# Reading a binder interface on a plasmid stabilization protein

A phenylalanine sits in a loop of the plasmid stabilization protein from Candidatus Kaiserbacteria, offering its aromatic ring to a partner. This protein is our target, and an 85-residue minibinder meets it with its first and third helices. All structures and binding effects here are computed rather than measured, so they may be mistaken.

Target sequence: MKLRLIPQATQDLHDIRAYLVPHSSSGAEHVRLAIESTIDLLALFPGIARNTDIEDVRVILVTSYPYLVYHRLTKKEVVVIHVRHSSRDFPTSSELERQ

Starting binder: SEEEDIAFLRSAVAEFEGVVEKLRGSLSPEDLKEFQEAAAELQRYLEELDRDPNPELFEEARAFLLKQAFKLEKKYKEIIARAAQ

Backbone model:
Amino acid sequence: MKLRLIPQATQDLHDIRAYLVPHSSSGAEHVRLAIESTIDLLALFPGIARNTDIEDVRVILVTSYPYLVYHRLTKKEVVVIHVRHSSRDFPTSSELERQ
Amino acid sequence: SEEEDIAFLRSAVAEFEGVVEKLRGSLSPEDLKEFQEAAAELQRYLEELDRDPNPELFEEARAFLLKQAFKLEKKYKEIIARAAQ
Repeated sequence: MKLRLIPQATQDLHDIRAYLVPHSSSGAEHVRLAIESTIDLLALFPGIARNTDIEDVRVILVTSYPYLVYHRLTKKEVVVIHVRHSSRDFPTSSELERQ
Repeated sequence: SEEEDIAFLRSAVAEFEGVVEKLRGSLSPEDLKEFQEAAAELQRYLEELDRDPNPELFEEARAFLLKQAFKLEKKYKEIIARAAQ
């Protein structure tokens, strides 16, 4: 299946990197790779993500890191619309359960 | 609901099986066997969930699927990189 990022999603990735690099360059790279791997997984297995309350919008948690990949699924493509930290300071499971 | 969650798991398992089949000619015999065995295990999870919808079993099946899907995705990337040479 085709994979596309809208401009907002690309900006989200830039913002995440800009936030992380001053704290740890290697940590920022590990997060980037984890997000990229999760997004590539969606291109192969679009059905593996969970639904949200918004029609055609799905979400998947990035492996090992507290980031969520929001995407829209059509017949032909996966469209990544947001990549967001699961919480403001420290991710908690409670924020993931609010949906 | 539990029924909706199991239905999504079943759909994701079908997608996993489909990708394994699409890559059959490109996977090593060892990798193909590993992923076919993983698919068989996932079908056993689905059969057991059909008999006894159990949240702990569902999460176990989902965790196993995610682990196997990640392995298959890495092999897919290797195949694509090799083909691009």

That phenylalanine is target F45, and binder E15, F16, V19, A69 and L72 gather around it. On one side, a target helix carries S37, T38, D40, L41 and L44. On the other, the loop continues through G47, I48, R50 and N51. Each mutant is built on, and compared with, the best design so far, called the incumbent.

## Helix 1 and the target loop

How is binding affected by F8E with A69V?

Prediction: Negatively. F8 in binder helix 1 only grazes target G47, while A69 in helix 3 rests against target F45. The mutant has no reliable pose to explain the loss, though branched valine may crowd the ring. The starting design stays.

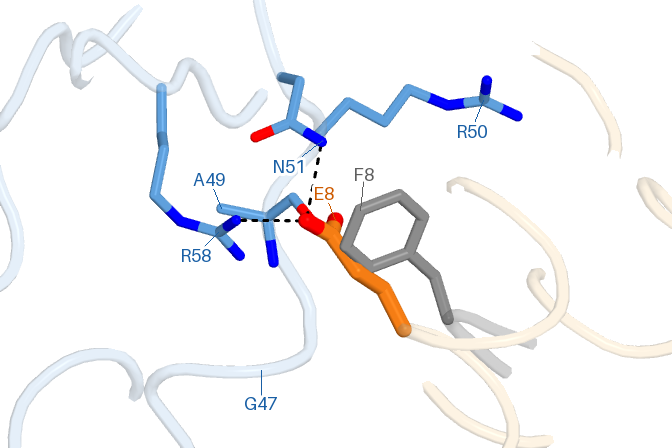
F8E, with the old side chain in gray, the new one in orange, and target G47, A49, R50, N51 and R58 in blue. The close-ups each come from a single predicted structure, whose polar contacts are dashed; some don't hold up in repeat predictions, and the text doesn't count them.

How would F8E with L72K change the interaction with the target?

Prediction: It would weaken it. Binder L72 in helix 3 lies against target F45, where a charged lysine is plausibly unwelcome. The mutant's placement is uncertain, however, and F8E could contribute to both losses so far.

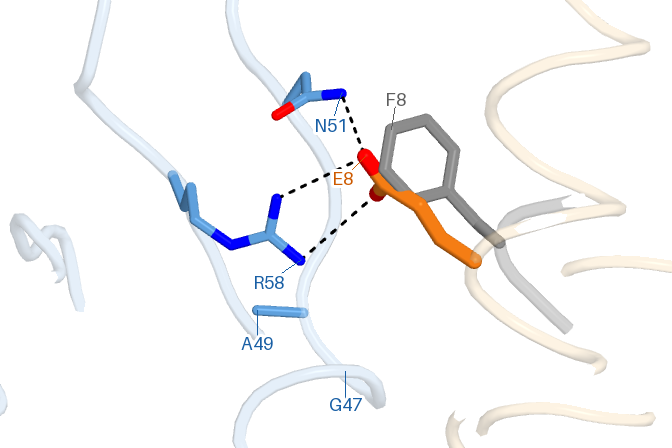
F8E beside target G47, A49, N51 and R58.

Is F8D with E15D better, worse or a tie?

Prediction: Far better. Binder D8 forms a hydrogen bond with target N51 and a salt bridge with R58, polar partners that seem to suit a carboxylate more than a phenyl ring. Further along helix 1, the shorter D15 still touches target F45 but gives up P46 and a hydrogen bond to the G47 backbone.

Elsewhere, binder A12 settles against target G47, binder R62 meets target R50, and binder E73 bonds to target S37. Neither mutation can be credited alone, and both pass into the new incumbent.

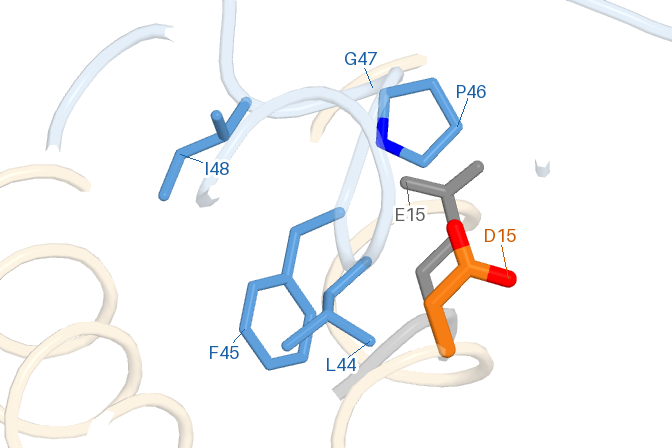
E15D beside target L44, F45, P46, G47 and I48.

What does A12N with R62Y do to binding?

Prediction: It enhances it. In binder helix 1, A12 leans on target G47 and I48, whereas N12 makes a hydrogen bond to the G47 backbone. In helix 3, Y62 keeps the arginine's bond to the target I48 backbone and its packing against R50, without setting two positive charges side by side. Either change could help.

The binder loses D8's salt bridge and the contacts of F70 and E73 with target S37. Even so, both mutations are carried forward.

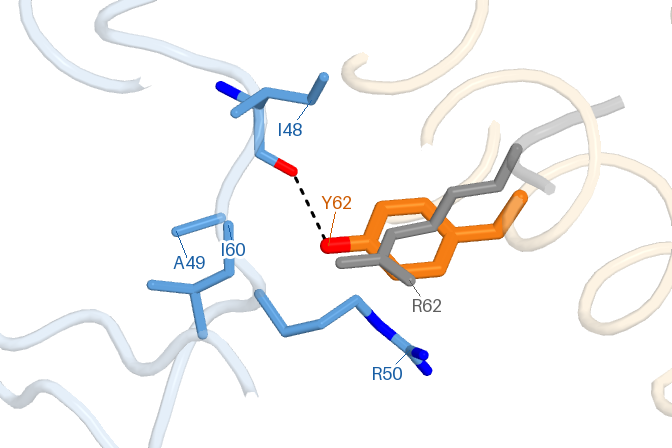
R62Y beside target I48, A49, R50 and I60.

## Helix 3 across the hydrophobic patch

In short, what is the expected effect of G25D with F70Y?

Prediction: Essentially none. Binder position 25 in helix 1 has no lasting contact with the target before or after. F70 in helix 3 now sits against target T38, L41 and T63, and tyrosine keeps that fit while adding a hydrogen bond to T38. The bond may merely repay the cost of taking a hydroxyl out of water. The incumbent is unchanged.

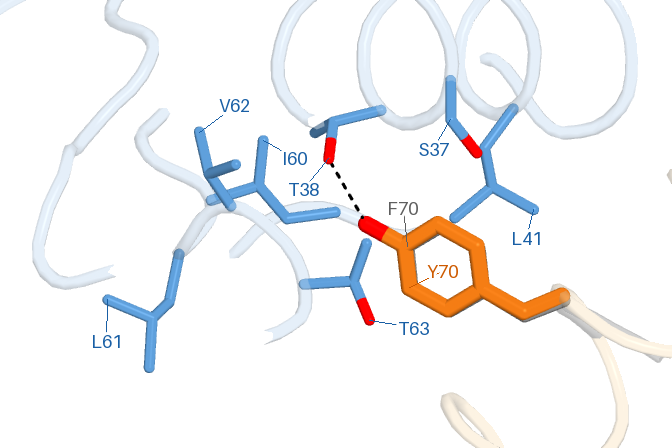
F70Y among target S37, T38, L41 and T63.

How is binding affected by F16H with L66F?

Prediction: Very negatively. In the incumbent, binder F16 meets target F45 and binder L66 meets target I48. The mutant has no dependable pose. Histidine may be too polar for the first contact, or phenylalanine too bulky for the second.

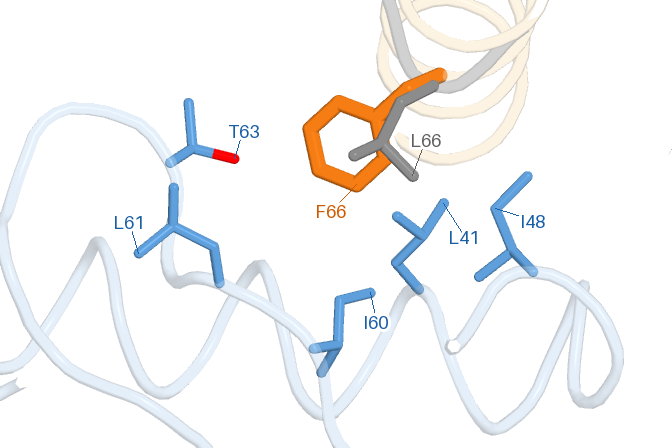
L66F near target L41, I48, I60, L61 and T63.

How would N12H with F70Y change the interaction?

Prediction: It would weaken it greatly. Binder H12 retains the bond to the target G47 backbone and adds packing against G47 and I48, while binder Y70 again bonds to target T38. These local contacts do not explain the drop. Binder D8 does lose its hydrogen bond to target N51, so the larger histidine may be displacing helix 1.

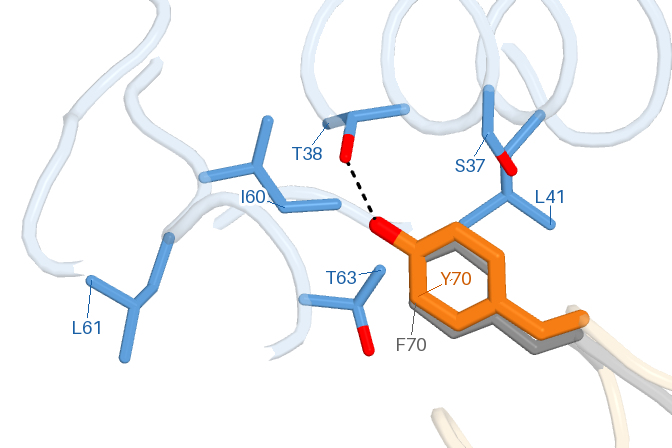
F70Y with target T38, L41, I60 and T63.

Is Y62W with F70Y better, worse or a tie?

Prediction: Far worse. Binder W62 lies against target I48 and R50 but lacks tyrosine's bond to the I48 backbone, and binder L65 loses touch with I48. New hydrogen bonds appear, from binder Y70 to target T38 and T63 and from binder N12 to the I48 backbone, yet they do not compensate. The broad indole may fit the loop poorly.

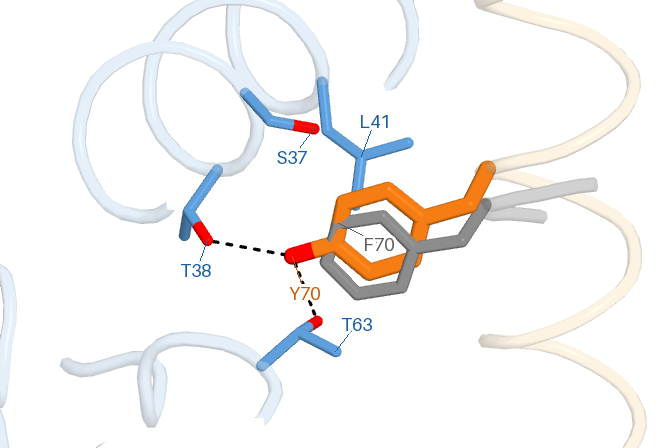
F70Y facing target S37, T38, L41 and T63.

What does Y62V with L65P do to binding?

Prediction: It severely impairs it. No convincing pose emerges, so we can only infer why. Valine cannot make the side-chain hydrogen bond that binder Y62 offers the target I48 backbone. Proline replaces a leucine that touches I48, and it is also likely to distort helix 3.

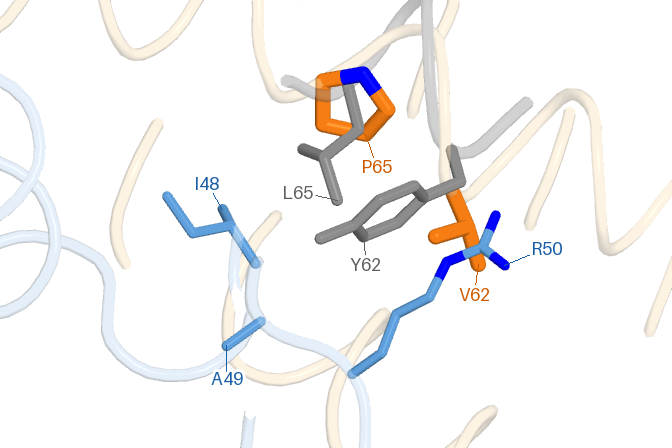
Y62V and L65P beside target I48, A49 and R50.

Briefly, what should we expect from A69D with F70E?

Prediction: Greatly diminished binding. Binder A69 and F70 cover a largely nonpolar surface that includes target F45 and L41. The mutant cannot be placed with confidence, but burying two carboxylates there would probably strip away their water with little in return.

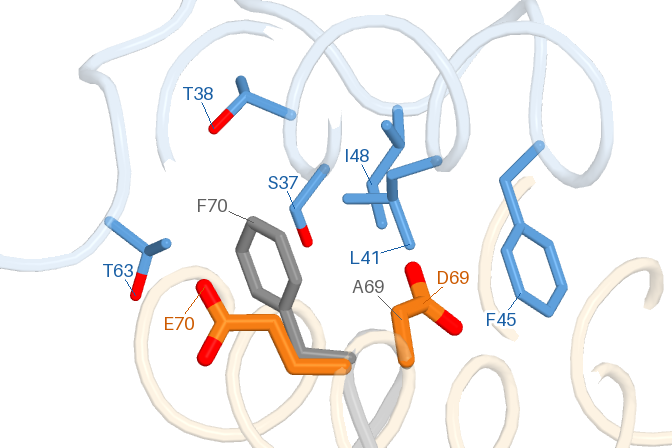
A69D and F70E laid onto the incumbent's pose, near target T38, L41, F45 and T63.

How is binding affected by Y62W with A69R?

Prediction: Very negatively. Tryptophan again replaces the binder tyrosine that bonds to target I48, and a long, charged arginine replaces the methyl group facing target F45. The new contacts are uncertain. Every replacement of A69 so far accompanies a loss, suggesting a tight space, though each comes with another mutation.

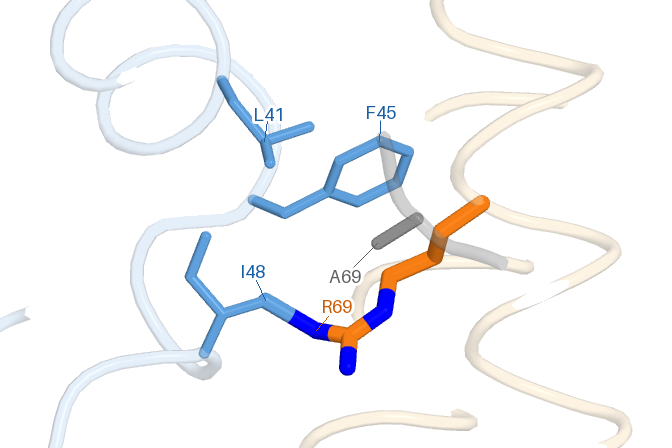
A69R near target L41, F45 and I48.

## The rims around target R50 and D40

How would E59D with L66V change the interaction?

Prediction: It would weaken it. Both mutations shorten side chains in binder helix 3. E59 forms a salt bridge with target R50, which D59 hardly reaches, although binder D5 picks up a bridge to that arginine. Binder V66 still touches target I48, perhaps less snugly than leucine. Lost reach at either position could be responsible.

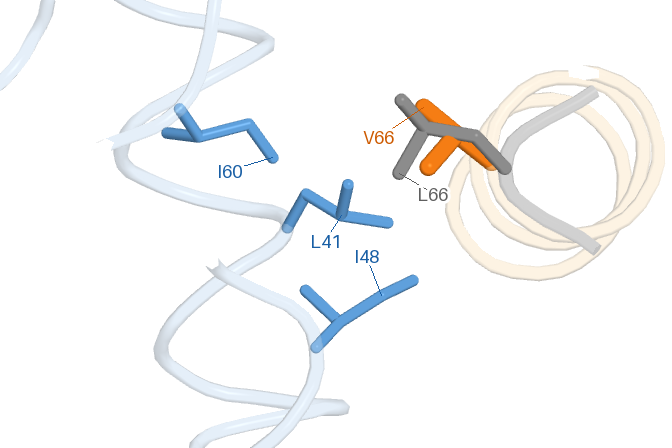
L66V beside target L41, I48 and I60.

Is F58M with E73V better, worse or a tie?

Prediction: Far worse. In binder helix 3, F58 brushes target R50, while M58 has no stable contact. Binder E73 lies on target L41 and L44, close to the like charge of D40. Valine removes that charge and touches all three, as well as F45.

Binder F70 also gains target S37, but binder D8 loses its bond to target N51. The contacts do not fully explain so large a loss, and the F58 ring may help hold the binder's own shape.

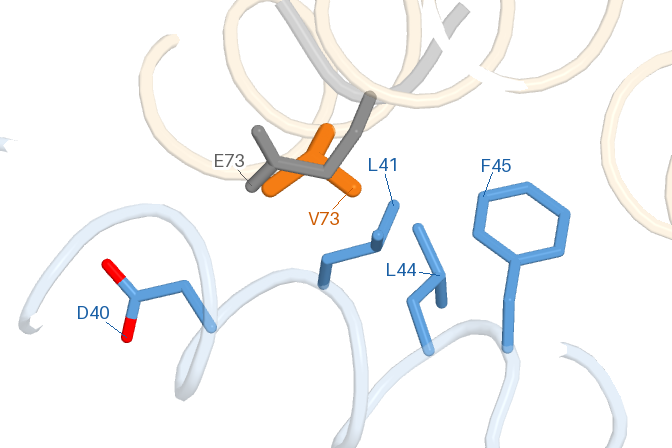
E73V among target D40, L41, L44 and F45.

What does Y62H with F70R do to binding?

Prediction: It sharply impairs it. Binder H62 preserves the contacts with target I48 and R50. Binder R70 stays on target L41 but trades packing against T38 and T63 for hydrogen bonds to T63 and the L61 backbone. Those bonds may not repay burying a charge, or the smaller histidine may cover the loop less well.

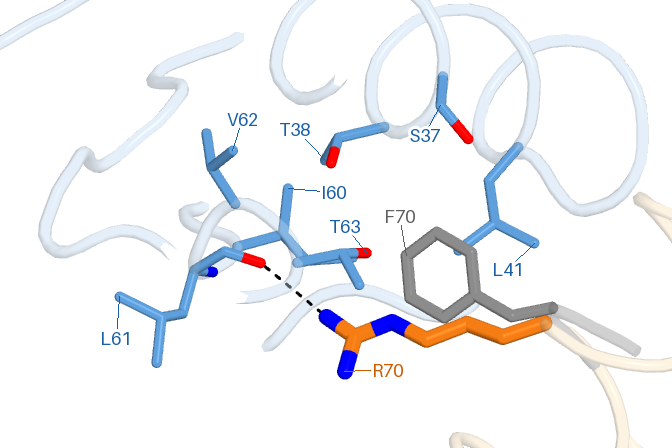
F70R near target T38, L41, L61 and T63.

What is the expected effect of F58Y with E73D?

Prediction: No real change. Binder Y58 skims target R50 much as phenylalanine does. Binder D73 keeps the packing against target L41 and L44, and its charge no longer sits close to D40. Both mutations conserve their chemistry, which may explain the tie, and neither is kept.

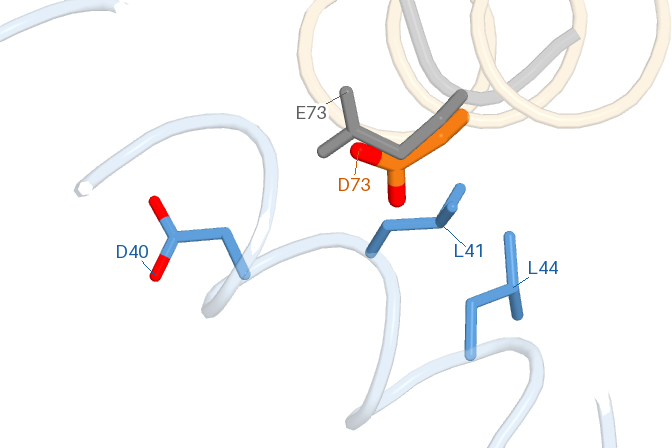
E73D beside target D40, L41 and L44.

How is binding affected by D8A with F58I?

Prediction: Very negatively. Alanine cannot supply binder D8's hydrogen bond to target N51, and neither new side chain holds a contact with the target. Binder L65 also slips off target I48. The result fits a role for the N51 bond, for an aromatic residue at binder position 58, or for both.

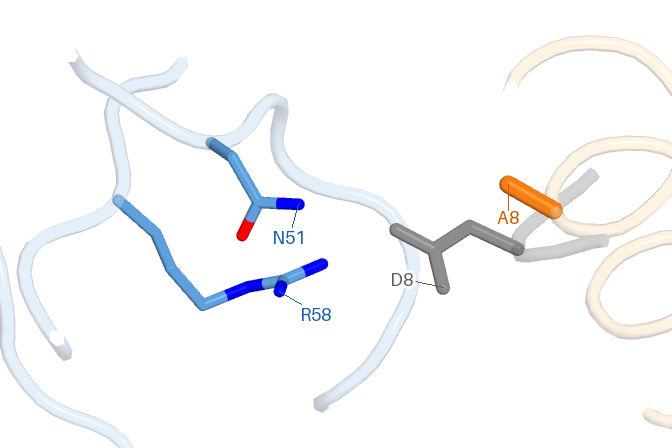
D8A opposite target N51 and R58.

How would E4M with Y62R change the interaction?

Prediction: It would weaken it greatly. Binder position 4, early in helix 1, makes no regular contact either way. Binder R62 keeps the bond to the target I48 backbone but returns a positive charge to the side of R50, and binder D8 lets go of target N51. Repulsion is a plausible cause, consistent with the earlier gain when tyrosine replaces this arginine.

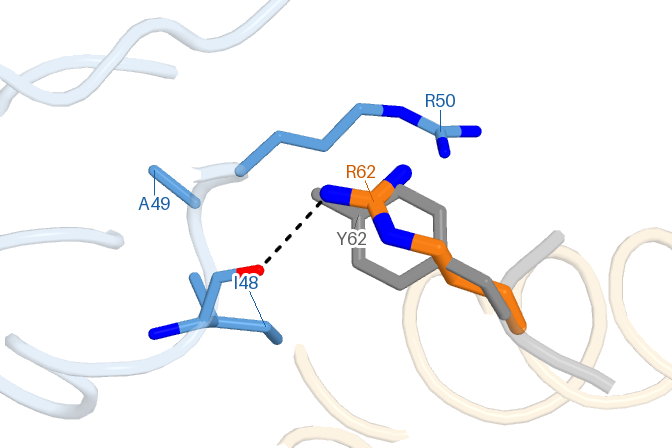
Y62R beside target I48, A49 and R50.

Is F70Y with E73L better, worse or a tie?

Prediction: Better. Binder Y70 adds its hydrogen bond to target T38 while still resting on T38, L41 and T63. Binder L73 fits against target D40, L41 and L44 without glutamate's like charge. Both mutations are kept.

Since F70Y with G25D only ties, leucine may make the difference, alone or together with tyrosine. Removing the charge is no guarantee, as the valine mutant shows. Leucine suits a helix better than valine does, and this mutant also retains F58.

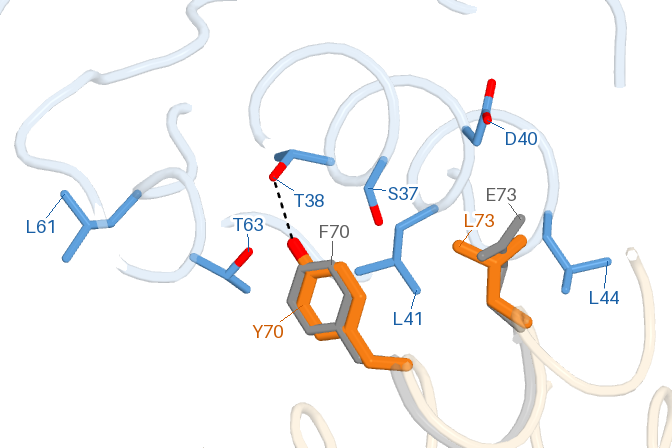
F70Y and E73L against target T38, D40, L41, L44 and T63.

## The interface as a whole

The best design carries F8D, A12N, E15D, R62Y, F70Y and E73L. It is predicted to bind far better than the starting design, and its interface is modelled with confidence.

Final binder: SEEEDIADLRSNVADFEGVVEKLRGSLSPEDLKEFQEAAAELQRYLEELDRDPNPELFEEAYAFLLKQAYKLLKKYKEIIARAAQ

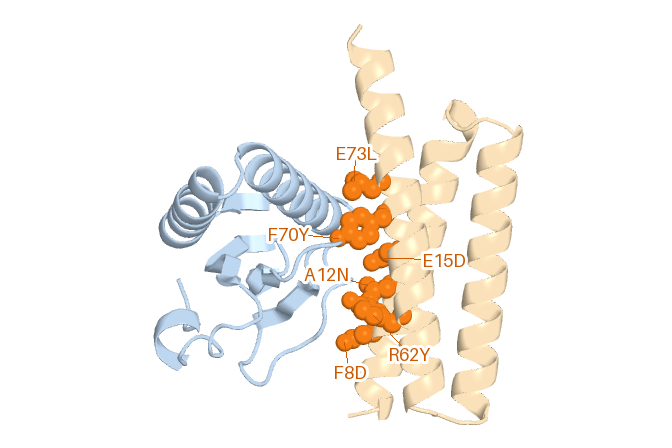
The whole final complex, with the target in pale blue, the binder in pale orange and the side chains that differ from the start as orange spheres.

What does this target want? At the centre, the predictions favor a close nonpolar fit: binder F16, V19 and a small A69 around target F45, and leucines 65 and 66 on target I48. Along the target helix, they favor an aromatic residue at binder position 70, with tyrosine able to bond to T38, and leucine at 73. Binder Y76 covers target L44, and binder K77 pairs with target D40.

Along the loop, they favor well-placed polar groups: binder D8 for target N51, N12 for the G47 backbone, and a neutral Y62 for the I48 backbone, with binder E59 long enough to reach target R50. An aromatic ring at binder position 58 also appears worth keeping.

Because the mutations come in pairs, the warnings are inferences. The predictions disfavor new charges on the hydrophobic patch, a positive residue beside target R50, extra bulk at binder position 69, tryptophan at 62 and proline within helix 3. An added hydrogen bond is not enough in itself, so judge each one together with the packing and charges around it.